# Mutating a helical minibinder against HPr, one variant at a time

Target, the phosphocarrier protein HPr from Planctomycetaceae: MGADEPTRCRVTLAHRNGLHLSPITMLVKQASQFTSDIKISFNGKAASAKSALELMLLGATHGAELTIEAEGSDAGAAITAVSHILETEPESTP

Starting binder, 91 residues: SSSKESIKKNVKEVKELFREILDLIIELDDEVDEELEEKADEALQEATKFLRLLKAGGPIADAERVLRRHKRRLRKILKELKEIKEKEKSQ

The predicted pose of the binder on its target:
């Protein structure tokens, strides 16, 4: 009985330039450390969080409402890591 | 219709260039300097914006010519990334 269900979370994209090269490379590096399958959905399109191409083609802009779904033994940790990157834009100046 | 097929071919080629560039940037990591990373980001974002306009079905005069310009810009970026990779191999 203890079958795991996909963990699911909704986030708002905080990056002012949208899902561009910098947040995409961070996402892929972080997501690739998890064994779970991780999917990010926007406007009826889906992308693997481990595929930079699919993430780029989502076309998500600042303020986009994204859905994160993860399935696997480390799905909870995966969602926490991915949602943090999407919701937080690191400060680039002192 | 043959113009439409040429546009589809160019879109496919732009996406393949995206894949190659993104894969190399991730592979090379910190060996890609900030200037090249910014050039790549700009080129990728501008091409992505145009692909979204094409998908939205707006009136796109000279779409094939604009796609070819994006391809040339992306190919230049890819060449620079491949040169970095070749230098890394010879160390």
């Amino acid at each position: 009985m203890g079958a795991d269900e996909p963990t699911r979370c909704r986030v708002t994209l905080a990056h002012r330039n949208g899902l561009h090269l910098s947040p995409i490379t961070m996402l892929v590096k972080q997501a690739s450390q998890f064994t779970s399958d991780i999917k990010i959905s926007f406007n009826g399109k889906a992308a693997s969080a481990k595929s930079a191409l699919e993430l780029m083609l989502l076309g998500a802009t600042h303020g986009a409402e994204l859905t994160i779904e993860a399935e696997g033994s480390d799905a909870g940790a995966a969602i926490t890591a991915v949602s943090h990157i999407l919701e937080t834009e690191p400060e680039s100046t002192p | 219709s043959s113009s439409k097929e040429s546009i589809k071919k160019n879109v496919k080629e732009v996406k393949e260039l995206f894949r190659e560039i993104l894969d190399l940037i991730i592979e090379l990591d910190d060996e890609v300097d900030e200037e090249l990373e910014e050039k790549a980001d700009e080129a990728l974002q501008e091409a992505t914006k145009f692909l979204r306009l094409l998908k939205a079905g707006g009136p796109i005069a000279d779409a094939e010519r604009v796609l070819r310009r994006h391809k040339r810009r992306l190919r230049k970026i890819l060449k620079e990334l491949k040169e970095i990779k070749e230098k890394e191999k010879s160390q």

The site was mostly helical, with a hydrophobic surface formed by the target's Leu21, Val28, Ala52, Leu53, Met56 and Leu57, bordered by His20, Thr25, Lys29 and Lys45. The binder's first helix covered it with Phe18, Leu22, Ile25 and Ile26, and its second with Asp41, Leu44 and Gln45. Between those helices, Asp29 formed a salt bridge to the target's Lys29.

All structures and binding changes here were computed, and none was observed experimentally. Each variant was compared with its parent, the best design up to that point.

## 1. R19Y and K55Q

Predicted affinity for R19Y with K55Q was compromised. The binder's Tyr19 packed against target Leu53, which arginine had only grazed, and Gln55 removed a positive charge near target Lys45. Both sound helpful, but the binder's Phe18 lost Leu57 and its Leu22 lost Leu53 and Met56. That looser central packing may have outweighed the gains, and the parent was kept.

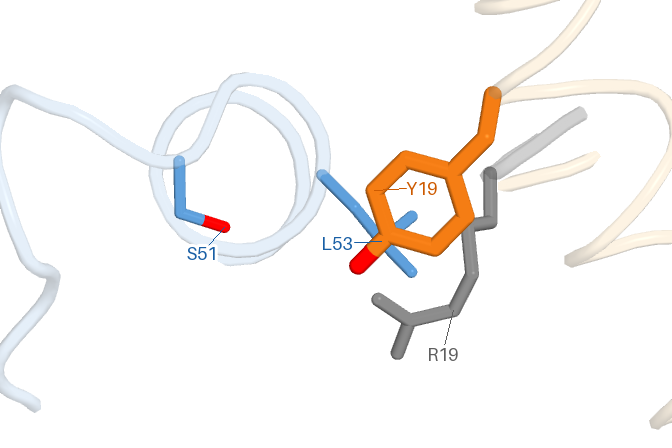
R19Y near target Ser51 and Leu53, with the old side chain gray, the new one orange and target residues blue. Throughout, dashed lines are the polar contacts of just the one model drawn; some don't hold up in repeat predictions, and the text doesn't count them.

## 2. D41N and Q45N

With D41N and Q45N made, binding was expected to be far poorer. On the binder's second helix, Asn41 kept aspartate's hydrogen bond to the backbone of target Leu21 but stopped packing on His20. Asn45, shorter than glutamine, also let go of His20. Losing the hold on that histidine is a plausible cause, though either mutation could have been responsible.

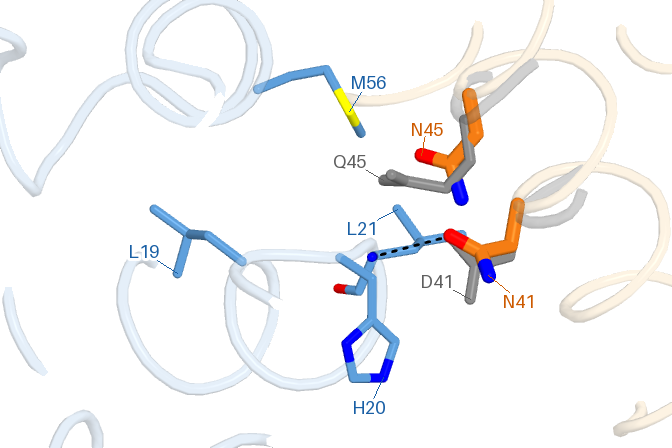
D41N and Q45N with target Leu19, His20, Leu21 and Met56.

## 3. K15M and A40S

Introduced together, K15M and A40S were a neutral change for predicted binding. The binder's Met15 lay against target Leu53 and Leu57, which lysine had only brushed, while its Phe18 lost Leu57, so the packing may simply have been traded. Ser40, like alanine, hardly reached target Leu21. Neither mutation was kept.

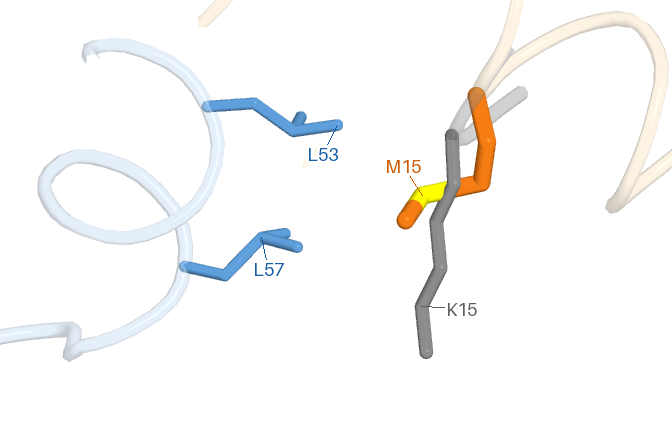
K15M beside target Leu53 and Leu57.

## 4. K15Q and D41E

Computed affinity for K15Q with D41E was badly compromised. The binder's Gln15 remained marginal, and Glu41 preserved aspartate's contacts with target His20 and Leu21, backbone hydrogen bond included. Elsewhere, however, the binder's Phe18 lost Leu57, Leu22 lost Met56 and Gln45 lost His20, while Arg52 approached the like-charged target Lys45. Accommodating glutamate's extra carbon may have shifted the binder.

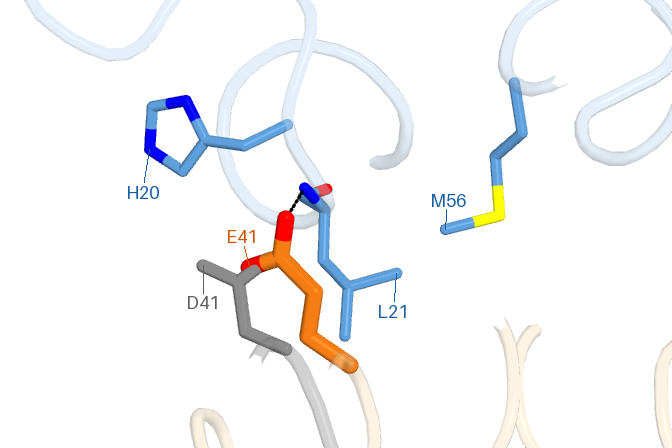
D41E with target His20, Leu21 and Met56.

## 5. D29Y and L51Y

With D29Y and L51Y in place, binding was predicted to be comparable. The binder's Tyr29 replaced the salt bridge to target Lys29 with packing against that lysine, and Tyr51 rested on target Leu57, which leucine had scarcely reached. Either the salt bridge was worth little or the new packing made up for it. The parent stayed.

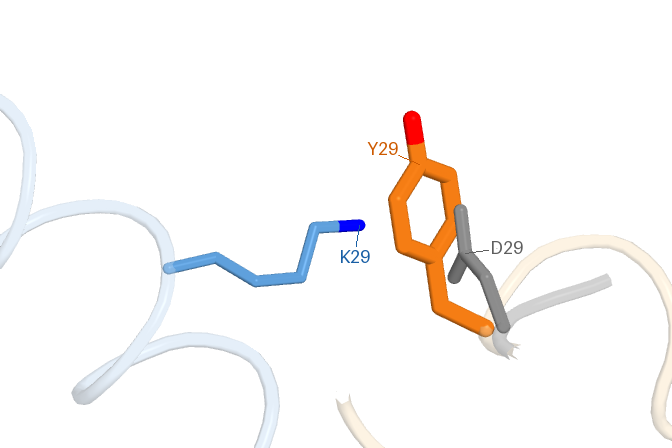
D29Y next to target Lys29.

## 6. I26E and D41V

I26E with D41V was a major setback for modelled binding. The complex could not be placed reliably, so there were no new contacts to interpret. In the parent, binder Ile26 had covered target Thr25 and Val28, an awkward place for a charge. Valine at binder position 41 also could not supply aspartate's side-chain hydrogen bond. Either could have done the damage.

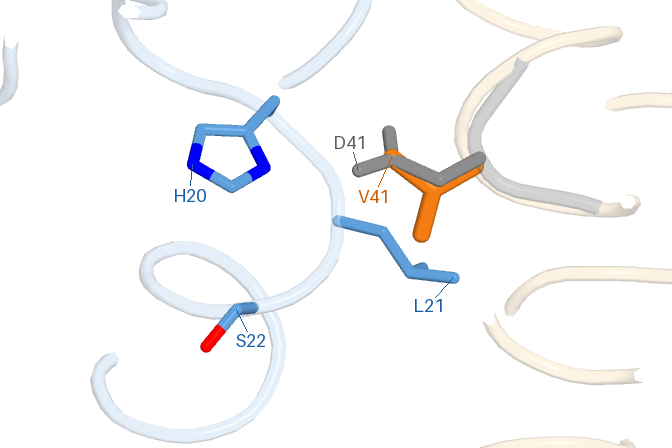
D41V laid onto the parent's pose, with target His20, Leu21 and Ser22.

## 7. D41L and R52N

Predicted affinity for D41L with R52N was severely compromised. Again, no trustworthy binding arrangement emerged. The binder's Arg52 had only skimmed target Gly59, which makes position 41 the likelier culprit. Leucine is close to aspartate in shape, but has no oxygen to accept a hydrogen bond from the target's Leu21 backbone.

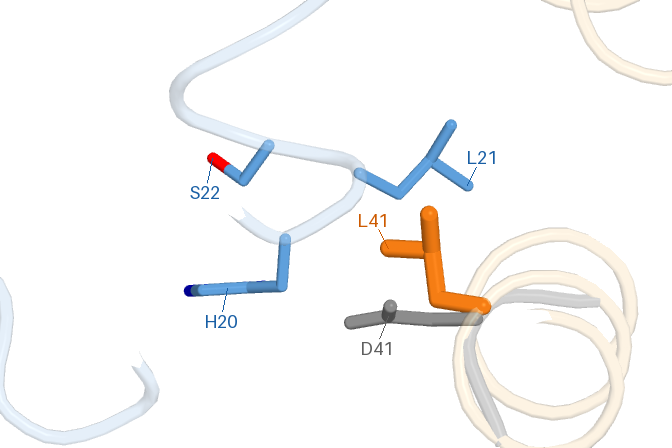
D41L superimposed on the parent's pose, beside target His20, Leu21 and Ser22.

## 8. Q45M and E83A

With Q45M and E83A made, binding was expected to be much the same. The binder's Met45 packed on target His20 as glutamine had, suggesting that reach mattered more there than the amide. Position 83, on the binder's third helix, made no lasting target contact with either residue. Neither change was carried forward.

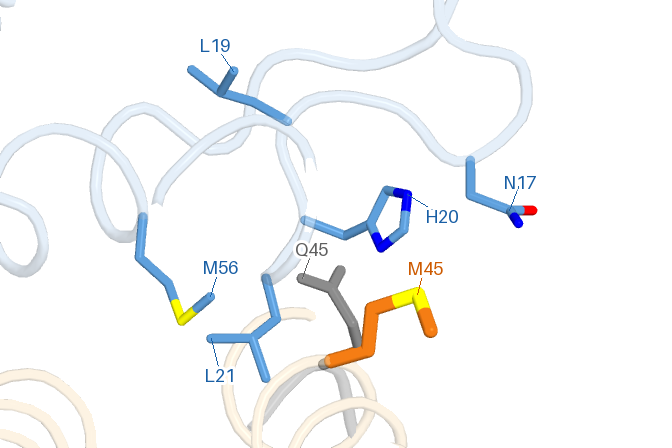
Q45M with target Asn17, Leu19, His20, Leu21 and Met56.

## 9. I26L and R52I

Introduced into this binder, I26L and R52I were an improvement for predicted binding. The contacts did not explain why: binder Leu26 covered target Thr25 and Val28 as isoleucine had, Ile52 still only skimmed Gly59, and binder Leu22 lost Met56. Leucine's stronger helix preference or the removal of a positive charge from the Lys45 side of the site might have helped. This variant became the parent.

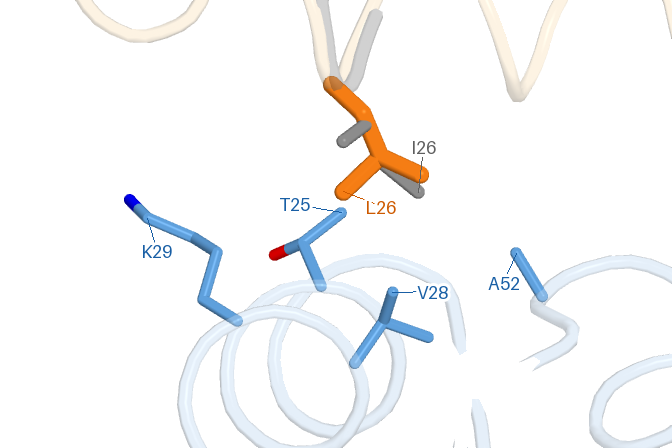
I26L with target Thr25, Val28, Lys29 and Ala52.

## 10. L22I and L26Y

Modelled affinity for L22I with L26Y was heavily compromised. The binder's Ile22 kept target Ala52 but exchanged Leu53 for Leu21. Tyr26 left Thr25 and Val28 to pack against and hydrogen-bond with target Lys29, whose salt bridge to binder Asp29 disappeared. The new bond was probably poor compensation, and isoleucine's branching near the backbone may also have fitted badly.

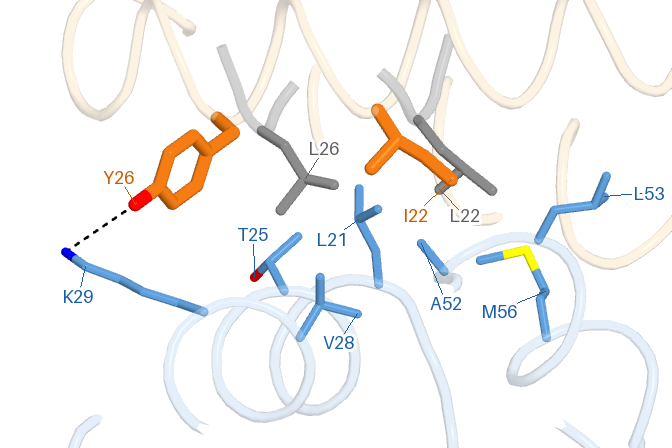
L22I and L26Y with target Leu21, Thr25, Val28, Lys29, Ala52, Leu53 and Met56.

## 11. L22F and E37F

With L22F and E37F made, binding was predicted to be better. The binder's Leu22 had touched target Ala52 and Leu53, whereas Phe22 spread across Leu21, Ile24, Thr25, Val28 and Ala52. On the second helix, Phe37 packed on target Leu21 and Ser22, where glutamate had made only glancing contact with Leu21.

Both rings plausibly buried more hydrophobic surface, although their contributions could not be separated. This became the parent, and in it binder Asp41 also hydrogen-bonded to target His20.

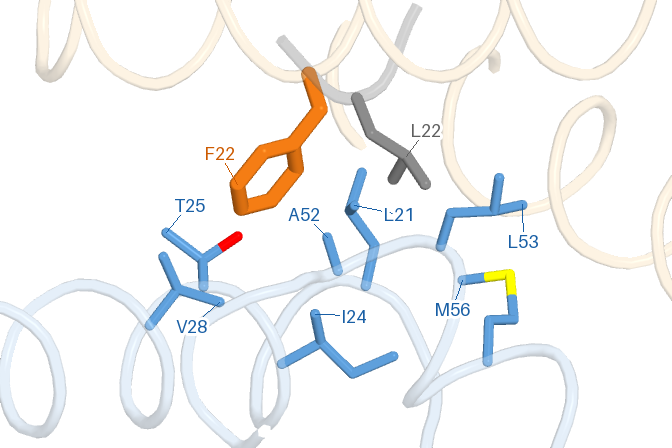
L22F among target Leu21, Ile24, Thr25, Val28, Ala52, Leu53 and Met56.

## 12. F18V and D41S

F18V with D41S was a large setback for computed binding. The binder's Val18 retained target Leu53 but lacked phenylalanine's reach to Ala52 and Met56. Ser41 still touched Leu21 but lost the hydrogen bonds to its backbone and to His20. Both side chains were probably too short for their jobs, so the parent remained.

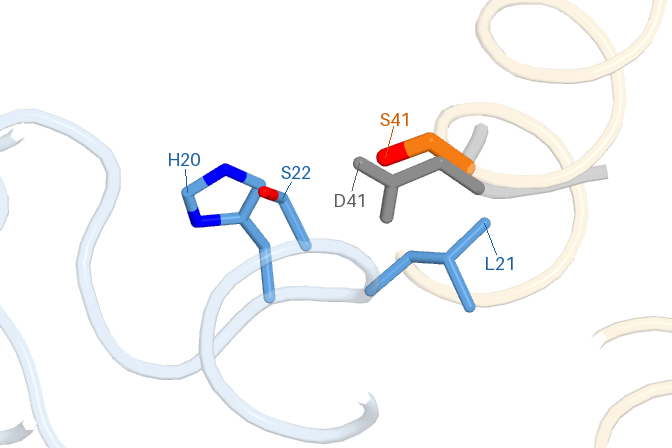
D41S beside target His20, Leu21 and Ser22.

## 13. F22L and I25L

Predicted affinity for F22L with I25L was compromised. Back as leucine, binder position 22 touched target Ala52 and Leu53 and gave up Leu21, Ile24, Thr25 and Val28. Binder Leu25 packed more closely on Leu21 than isoleucine had, apparently without making up the difference. Since Phe37 was still present, this supported a contribution from Phe22, though I25L kept it from being a clean test.

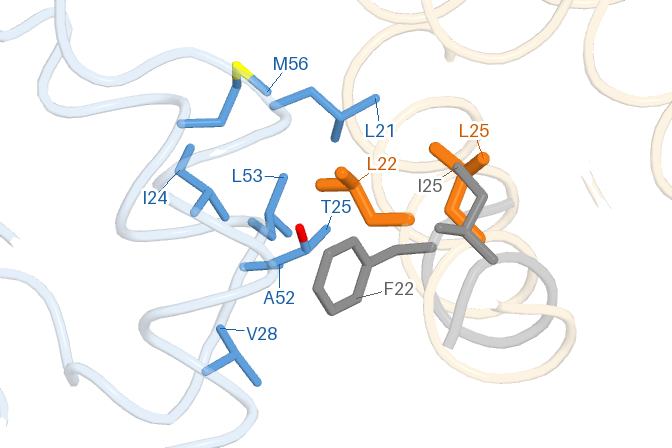
F22L and I25L with target Leu21, Ile24, Thr25, Val28, Ala52, Leu53 and Met56.

## 14. F18M and F22M

With F18M and F22M in place, binding was expected to be comparable. The binder's Met18 kept only target Leu53, but Met22 spanned Leu21, Ala52, Leu53 and Met56, covering surface that Phe18 had held. Long, flexible side chains seemed able to share out the packing differently, so aromatic rings were not essential here. With no gain, both phenylalanines stayed.

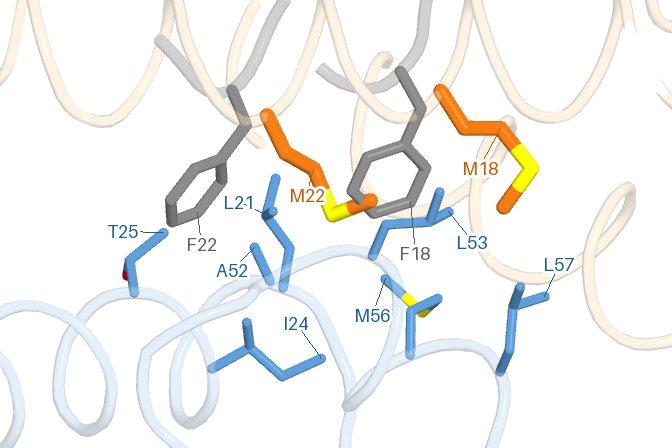
F22M and F18M with target Leu21, Ile24, Thr25, Ala52, Leu53, Met56 and Leu57.

## 15. D41E and L51V

Introduced together, D41E and L51V were a serious setback for predicted binding. The binder's Glu41 still hydrogen-bonded to target His20 but lost the bond to Leu21's backbone. Val51 largely withdrew from target Leu57, and binder Phe18 lost Ala52 and Met56. Glutamate had now fared badly with different partners, once with the backbone bond intact, which suggested that the right charge needed the right length too.

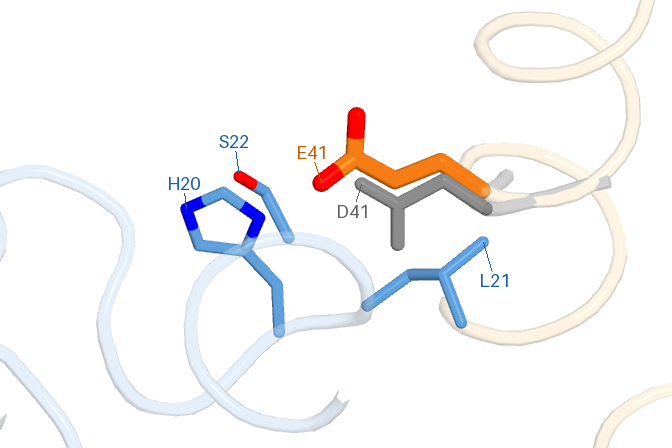
D41E with target His20, Leu21 and Ser22.

## 16. S3D and D33S

Computed affinity for S3D with D33S was essentially unaltered. Both positions sat in binder loops and had no persistent target contact before or after mutation. Moving a negative charge between such sites would be expected to matter little, and the parent was retained.

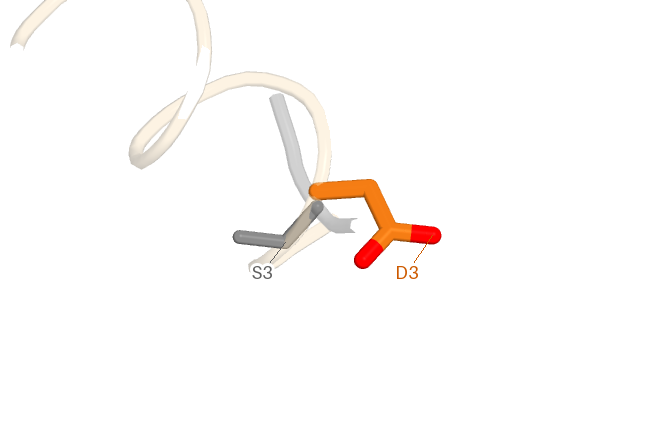
S3D, with no target residue close enough to be drawn.

## 17. R19I and Q45F

With R19I and Q45F made, binding was predicted to be comparable. The binder's Ile19 packed on target Leu53, which arginine had only brushed. Phe45 touched His20 and Met56 just as glutamine had, while binder Leu44 lost Met56. Extra hydrophobic bulk at these edges brought no net benefit, and neither mutation was kept.

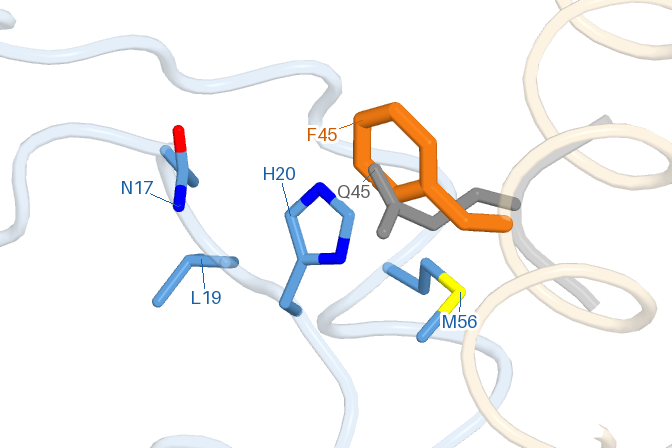
Q45F with target Asn17, Leu19, His20 and Met56.

## What the target wants from a binder

The best design was variant 11, carrying L22F, I26L, E37F and R52I. It had a confidently modelled interface and was predicted to bind better than the starting binder.

Final sequence: SSSKESIKKNVKEVKELFREIFDLILELDDEVDEELFEKADEALQEATKFLILLKAGGPIADAERVLRRHKRRLRKILKELKEIKEKEKSQ

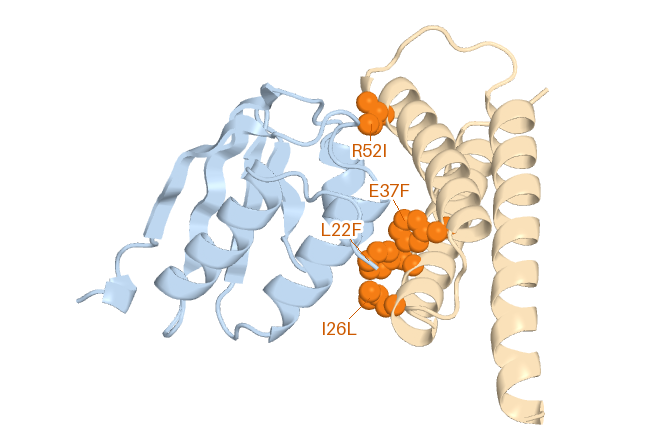
The final complex, with the target pale blue, the binder pale orange and side chains that differ from the start as orange spheres.

The predictions favored aspartate at binder position 41, hydrogen-bonded to the target's His20 and Leu21 backbone. Every variant replacing it, whether with asparagine, glutamate, valine, leucine or serine, fared far worse. Each carried a second mutation, but the consistency points to a need for a short carboxylate.

They also favored large hydrophobic side chains at binder positions 18 and 22, covering the target from Leu21 and Val28 across to Leu53 and Met56. Phenylalanines served, and paired methionines did about as well. Phe37 added cover over target Leu21, and Leu26 ended up against Lys29, alongside the binder's Asp29 salt bridge. Binder Leu44, Thr48, Leu51 and Ile52 completed the packing along target Met56 and Leu57. Position 45 accepted glutamine, methionine or phenylalanine, all long enough to reach target His20.

Besides replacing Asp41, the predictions argued against shrinking binder positions 18 or 22 and against glutamate or tyrosine at 26, though all were tested in pairs. Added packing at peripheral positions 15, 19 and 51 brought no predicted gain in the combinations tried.